The target was small ribosomal subunit protein uS8 from the Parcubacteria group, possibly a single domain of it: MIMDPISDMLIRIKNASLVAKEIVLVPHSKIKQEIANLMKEKGYLSSVEVRGRKSRKVLELAPVYGADGEAKLHDIKKISKPSKRVYKKSAELRPIKKGFGFSIVSTSKGLKTDESARREKVGGEILCEIW

The starting design was a 64-residue minibinder: MTLKQYIKKLERAFIVFENRKAEARKFYAEEGQYTQEDLQLHLGYLAQEHVQALKNIYEEYLNS

Co-folded model of the target and the binder:
């Protein structure tokens, strides 16, 4: 089965976090890097590094773990899929999990968290929810 | 920091380094678009970061 590249990255991060991997590697793309950077800003990744040259770049990610060894990340849910796109206006964006997580929204102004998209009054495609 | 704590931090750093190398080797073996040279370059980045981690741990010990 051919898997959506964004979904592949999200699944790899989820699986790595469950078994406390030190790093996660995926083939690089600009959109993957942008998603990972938002996850780092929200405290779910401790590092996001681009390695390699030009057409053979790799995205290296480090999940965040607490002192007890438990991952900060509990789950990631891909919302918009190639078979079914999900769009929302800025007024329809609500905090997920009572504010314990965030959504990544693809807007005309780039990728944003649900909080940033609401503040800037832009809507867009809901890519995923992370908590 | 005591000598015992310093040694434990070094042991942890080596475990992290070995685990990161193992994940890199697995990734490059599974992904067909990358070459052996790509793997060696990545291992070099990991080694550079490992050396810096060792230096940081040593400096923390000296300042304690």
């Amino acid at each position: 089965m051919i898997m959506d590249p964004i979904s592949d990255m999200l699944i790899r991060i989820k699986n790595a976090s469950l078994v406390a991997k030190e790093i996660v590697l995926v083939p690089h793309s600009k959109i993957k890097q942008e998603i990972a950077n938002l996850m780092k800003e929200k405290g779910y990744l401790s590092s996001v590094e681009v390695r390699g040259r030009k057409s053979r770049k790799v995205l290296e990610l480090a999940p965040v773990y607490g002192a007890d060894g438990e991952a900060k990340l509990h789950d990631i849910k891909k919302i918009s899929k190639p078979s079914k796109r999900v769009y929302k206006k800025s007024a329809e964006l609500r905090p997920i999990k009572k504010g314990f997580g965030f959504s990544i929204v693809s807007t005309s102004k780039g990728l944003k968290t649900d909080e940033s998209a609401r503040r800037e009054k832009v809507g867009g495609e809901i890519l995923c929810e992370i908590w | 920091m005591t000598l015992k704590q310093y040694i434990k931090k070094l042991e942890r750093a080596f475990i992290v380094f070995e685990n990161r190398k193992a994940e890199a080797r697995k990734f490059y073996a599974e992904e067909g678009q990358y070459t052996q040279e790509d793997l060696q370059l990545h291992l070099g980045y990991l080694a550079q970061e490992h050396v810096q981690a060792l230096k940081n741990i040593y400096e923390e010990y000296l300042n304690s």

The site lay across the target's strands and neighboring loops. Leu25, Val26, Pro27 and Val58 formed a nonpolar patch, with Ile23 beside it. Around them stood the basic residues Arg12, Lys21, Arg51, Arg53, Arg56 and Lys57, and the acidic Glu22 and Glu60. The binder covered this surface with two helices and their connecting loop. All structures and all shifts in binding described here were computed, and none was checked by experiment.

Trial 1 made the substitutions E23R, D38S and E49M in the starting design, whose Glu23, Asp38 and Glu49 formed salt bridges with target Lys21, Arg56 and Arg51, respectively. The variant was far less likely to bind, by the model, and had no reliable placement. Stripping acids from beside a basic rim while adding a positive charge probably hurt, although no single change could be blamed.

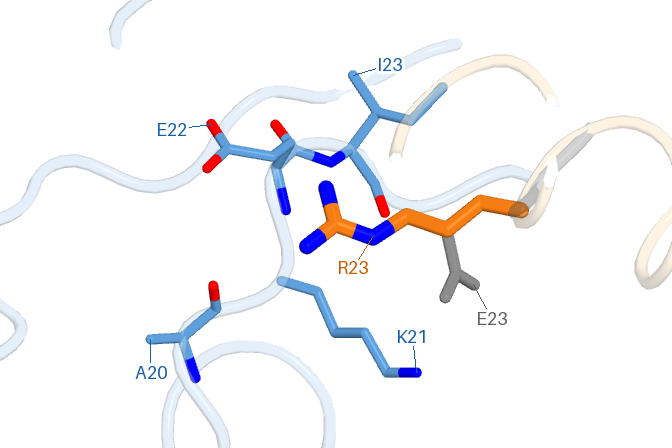
E23R laid onto the earlier pose near target Lys21 and Ile23, with the old side chain gray, the new one orange and target residues blue. Only one of the repeated predictions is pictured each time, with dashes for its possible hydrogen bonds; a bond that most other predictions lack is treated as absent in the text.

Trial 2 combined R12H, Y34M and L41V. Binder Arg12 had paired with target Glu22, and Leu41 had rested on target Arg53. In the binder's loop, Tyr34 had lain against target Arg56 and Val58 and hydrogen-bonded to the Lys57 backbone. This design badly underperformed the start in silico, and the model could not settle on a complex. Methionine lacks tyrosine's ring and hydroxyl, which was one possible cause among the three changes.

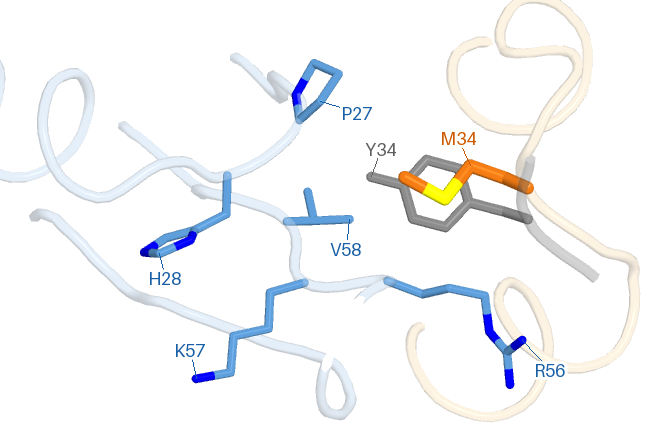
Y34M beside target Arg56, Lys57 and Val58.

Trial 3 introduced E23I, L46N and E49Y. Glu23, on the binder's first helix, had touched target Lys21 and Ile23. On the second helix, Leu46 had grazed target Glu60, while Glu49 had paired with target Arg51 close to the like charge of Glu60. The variant outperformed the start in silico and became the running best. Binder Ile23 lay against target Lys21, Ile23 and Leu25, whereas Asn46 and Tyr49 made no lasting contact. Binder Asn19 gained a hydrogen bond to target Glu22, and Arg20 a salt bridge to target Glu60, though near the positive Arg51. Extending the nonpolar contact to Leu25 plausibly helped, but the isoleucine was not tested alone.

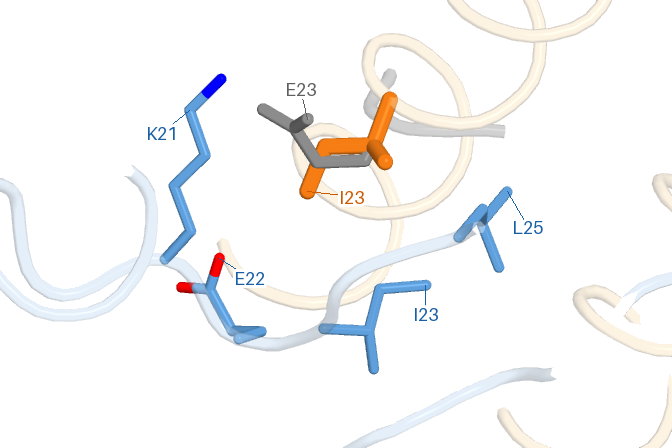
E23I among target Lys21, Ile23 and Leu25.

Trial 4 applied A24E, F27W and D38V to that design. Binder Ala24 had just reached target Leu25, Phe27 had covered target Leu25, Val26, Pro27 and Val58, and Asp38 had paired with target Arg56. By the model, binding became much less likely, and no dependable pose emerged. A charge beside the nonpolar patch, an oversized ring and a forfeited salt bridge were all candidate causes.

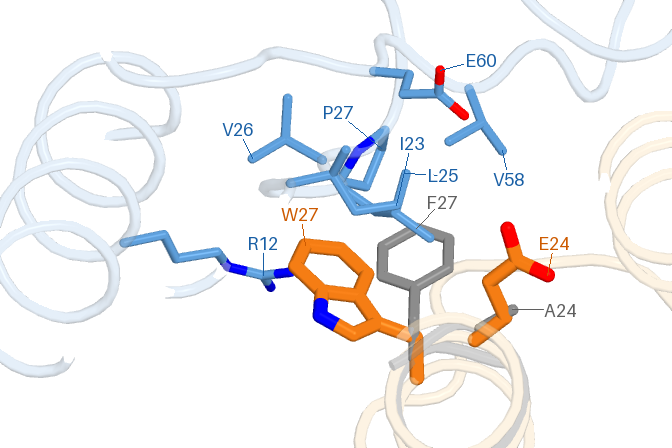
F27W and A24E laid onto the earlier pose, by target Leu25, Val26, Pro27 and Val58.

In trial 5, F27W came with Q33I and E37Y. While binder Phe27 had sat in the middle of the patch, Gln33 had only brushed target Pro27 and Arg56, and Glu37 target Arg53. The result underperformed the running best by a wide margin in silico, with no trustworthy placement. Since the other two positions were peripheral, suspicion fell on tryptophan being too bulky for the space that phenylalanine filled.

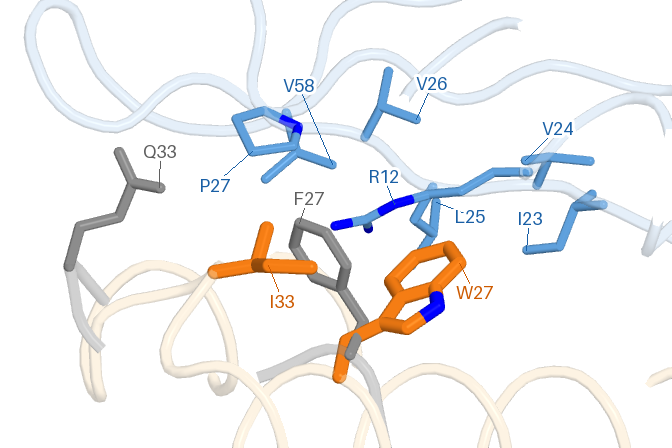
F27W and Q33I laid onto the earlier pose, near target Leu25, Pro27 and Val58.

Trial 6 placed D38E and L41E on the second helix, where Asp38 had engaged target Arg56 and Leu41 had leaned on target Arg53. The model rated this variant far less likely to bind and could not position it with confidence. Acids facing arginines were evidently not enough, and the extra length of glutamate at position 38 may have spoiled a close fit.

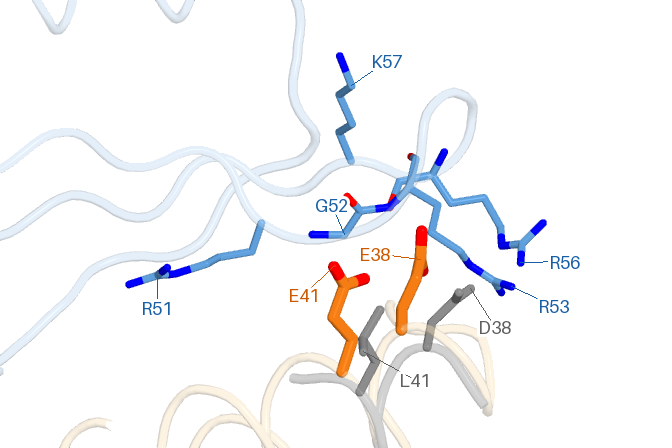
D38E and L41E laid onto the earlier pose, next to target Arg53 and Arg56.

Trial 7 made N46M and Y49D, replacing two second-helix residues that had no stable contact with the target. In silico the pair outperformed the running best, and both substitutions were carried forward. Met46 lightly touched target Ile23 and Glu60, Asp49 formed a salt bridge with target Arg51 despite the nearby Glu60, and binder His42 gained contact with target Val58. The second helix may have seated better overall, though the share of each substitution was unknown.

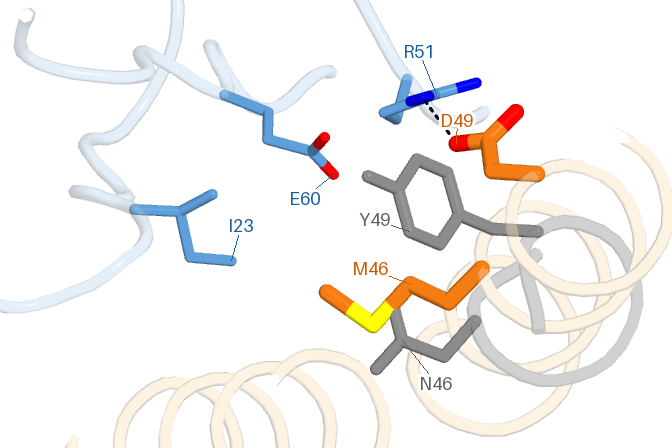
Y49D and N46M with target Ile23, Arg51 and Glu60.

Trial 8 tested V16G and D49A. Binder Val16 had rested against target Glu22, and Asp49 had paired with target Arg51. The variant was about as likely to bind, by the model, so the running best stood. Gly16 hardly reached Glu22 and Ala49 lost contact, but binder Arg20 now lay against Glu22 and formed a salt bridge with it. Either this offset the losses or the old contacts were worth little.

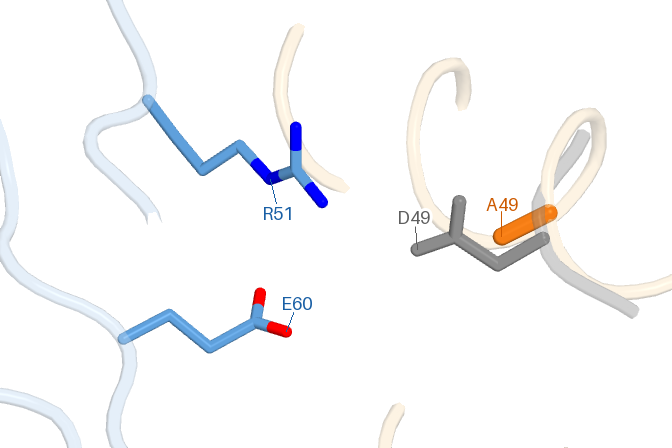
D49A opposite target Arg51 and Glu60.

Trial 9 brought together N19Y, F27V and Y45D. Binder Asn19 had hydrogen-bonded to target Glu22, Phe27 had covered the nonpolar patch, and Tyr45 had lain along target Arg51. The design heavily underperformed in silico and yielded no credible complex. Valine was probably too small to span the patch, although losing the asparagine or the tyrosine could also have mattered.

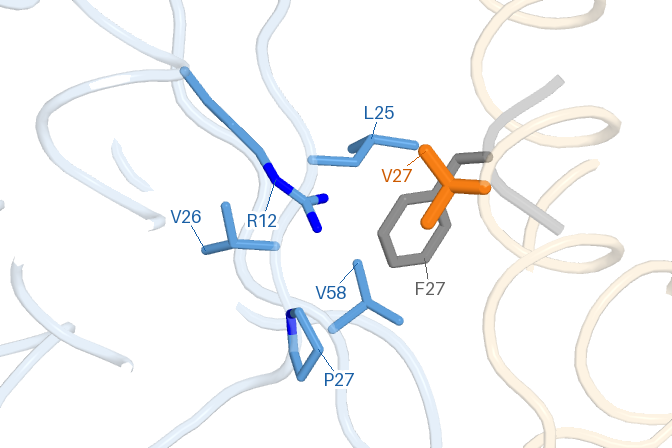
F27V over target Leu25, Val26, Pro27 and Val58.

The substitutions in trial 10 were A24I and Y45L. Binder Ala24 had skimmed target Leu25, and the Tyr45 ring had pressed on target Arg51. By the model, this variant was less likely to bind than the running best. Ile24 met target Ile23 and Leu25, but binder Ile23 lost its own contact with Leu25, and Leu45 scarcely reached Arg51. The larger residue at 24 seemed to compete with its neighbor, while leucine offered arginine no flat aromatic face.

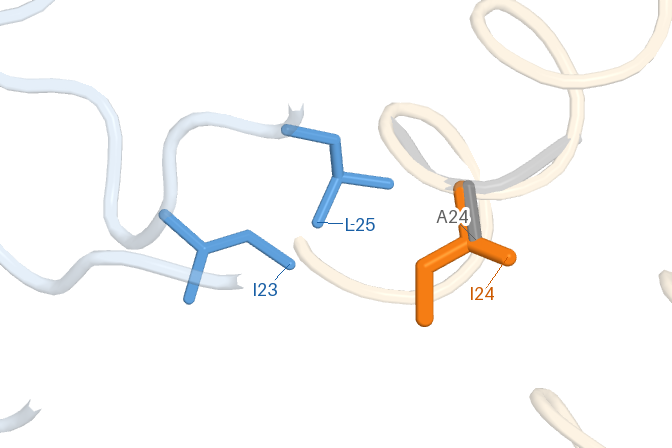
A24I beside target Ile23 and Leu25.

Trial 11 comprised R20F, I23E and Y34F. Binder Arg20 had touched target Ile23, binder Ile23 had spanned target Lys21, Ile23 and Leu25, and Tyr34 had bonded to the target's Lys57 backbone. Binding was far less likely, by the model. Phe20 lay on target Glu22 and Ile23, and Glu23 regained the Lys21 salt bridge but gave up Leu25. Phe34 contacted target Pro27, Arg56 and Val58 without the hydrogen bond, and binder Arg12 paired with target Glu22. The missing hydroxyl and the reduced nonpolar contact at 23 may have outweighed these gains.

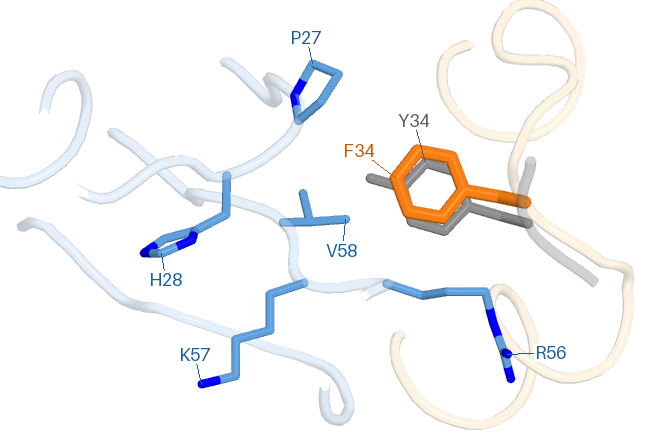
Y34F near target Pro27, Arg56, Lys57 and Val58.

Trial 12 carried R20K, A24W and Y34W. Binder Arg20 had met target Ile23, Ala24 had grazed target Leu25, and Tyr34 had held target Arg56 through Val58. It fell far short of the running best in silico. Lys20 touched target Glu22 and Ile23, and Trp24 reached target Leu25, Arg51, Val58 and Glu60. Trp34 spread to target Arg51 and Gly52, with its backbone hydrogen bond shifted to Arg56. Meanwhile binder His42 lost Leu25 and Val58, and Asp38 lost its packing against Arg56. The large rings apparently won their contacts by displacing better ones.

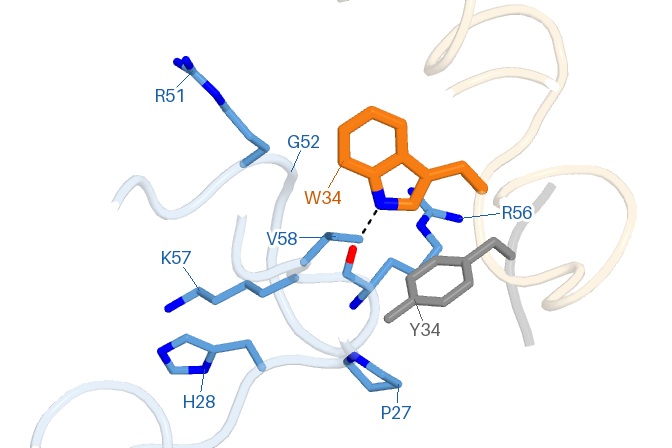
Y34W among target Arg51, Gly52, Arg56 and Val58.

Trial 13 made R20M, I23Q and M46E. All three old residues had touched target Ile23, with binder Ile23 also meeting target Lys21 and Leu25, and Met46 only brushing Ile23 and Glu60. The model judged the variant much less likely to bind and found no firm pose. A polar amide on the nonpolar patch and an acid near target Glu60 were both plausible liabilities.

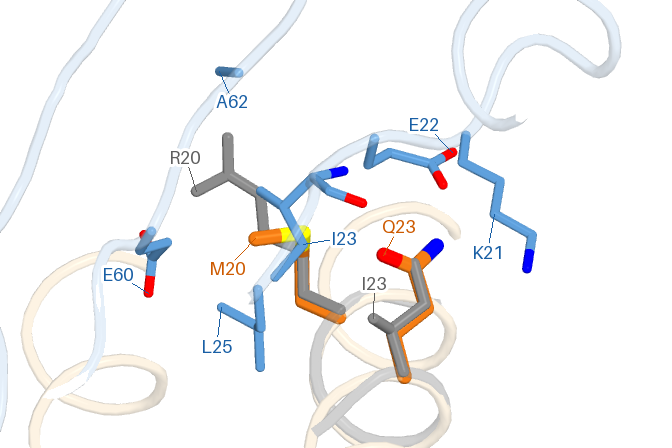
I23Q and R20M laid onto the earlier pose, by target Lys21, Glu22, Ile23 and Leu25.

Trial 14 paired R20K with M46L. Binder Arg20 had rested on target Ile23, and Met46 had made glancing contact with target Ile23 and Glu60. This design outperformed the running best in silico and replaced it. Lys20 lay against both Glu22 and Ile23 of the target, Leu46 kept the same light touches, and binder Ile23 lost target Leu25. Lysine may have fitted that target loop better, but the contacts did not clearly explain the gain.

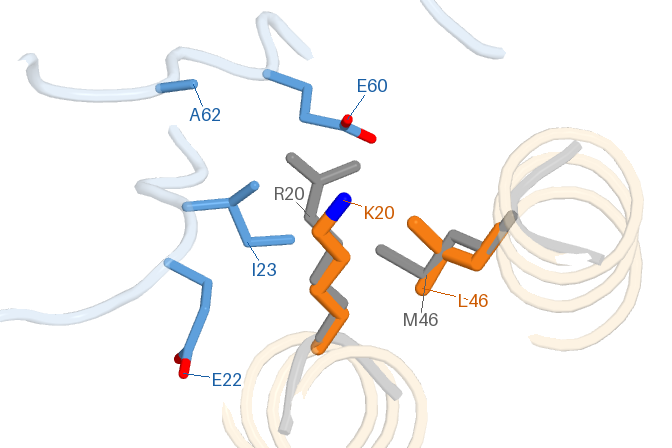
R20K and M46L with target Glu22, Ile23 and Glu60.

Trial 15 tried K20N, Y28M and Y34I. Binder Lys20 had contacted target Glu22 and Ile23, Tyr28 had touched target Val58, and Tyr34 had held target Arg56 through Val58. The variant greatly underperformed in silico. The binder moved to a different surface, with Asn20 faintly touching target Arg85 and Tyr87, Met28 on Thr107 and Ser108, and Ile34 on Ser108. This more likely reflected a lost hold on the original site than a useful alternative.

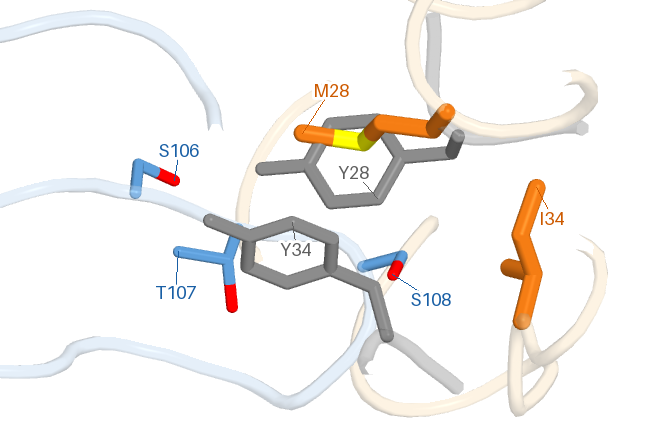
Y34I and Y28M near target Ser106, Thr107 and Ser108, with the earlier binder laid onto the variant's pose.

Trial 16 involved I23Y, A24I and H42Q. Binder Ile23 had lain on target Lys21 and Ile23, and Ala24 had skimmed target Leu25. His42 had contacted target Leu25, Arg51 and Val58 while hydrogen-bonding to Glu60. The model found binding less likely than for the running best. Tyr23 met target Ile23, Val24 and Leu25 and bonded to the Leu25 backbone, and Ile24 touched target Ile23. Gln42 kept only the Glu60 bond, and binder Tyr28 lost target Val58. The histidine ring's packing may have been missed, though A24I had also appeared in an earlier underperformer.

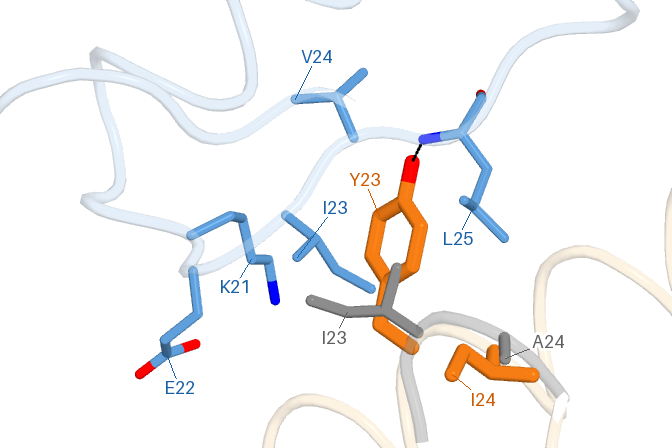
I23Y and A24I along target Ile23, Val24 and Leu25.

Trial 17 made I7E, V16A and L41E. Binder Ile7 had no persistent target contact, Val16 had met target Glu22, and Leu41 had leaned on target Arg53. The variant performed about level with the running best in silico and was not adopted. Glu7 stayed out of contact, Ala16 grazed Glu22, and Glu41 brushed target Gly52 and Arg53. These positions appeared tolerant, which pointed to D38E as the likelier problem in trial 6.

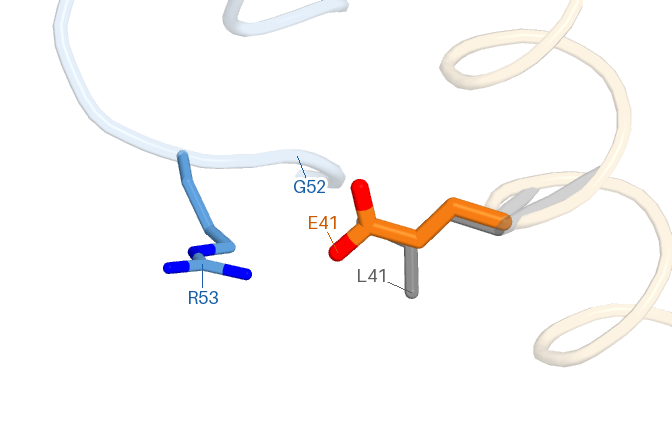
L41E beside target Gly52 and Arg53.

The best design overall came from trial 14: MTLKQYIKKLERAFIVFENKKAIARKFYAEEGQYTQEDLQLHLGYLAQDHVQALKNIYEEYLNS

It differed from the start by R20K, E23I and E49D, with position 46 back at leucine. By the model, it was far more likely to bind than the starting design, and its interface was predicted with confidence.

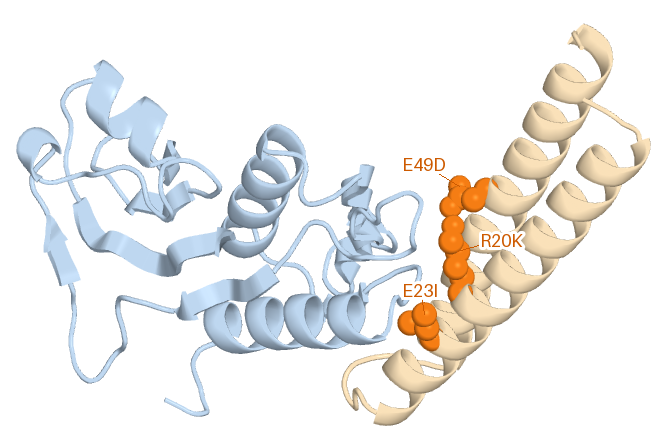
The final complex, with the target pale blue, the binder pale orange and the side chains that differ from the start as orange spheres.

The predictions favored a closely fitted nonpolar center with specific polar contacts around it, although substitutions always came in groups and each positional preference remained an inference. On the binder, the center called for phenylalanine at 27 over target Leu25, Val26, Pro27 and Val58, isoleucine at 23, tyrosine at 28 and a small residue at 24. Histidine at 42 supplied both packing and a hydrogen bond to target Glu60. Along the rim, the favored binder residues were Tyr34 for the target's Lys57 backbone, the short acid Asp38 for Arg56, aromatic Tyr45 for Arg51, and Lys20 for Glu22 and Ile23. Binder Glu31 paired with target Arg12 but was never varied, while positions 7, 16, 41 and 49 looked more forgiving. The predictions disfavored variants that resized Phe27, replaced Tyr34 or Asp38, enlarged Ala24, or put a charged or polar residue at binder position 23, even when the new side chains touched more of the target.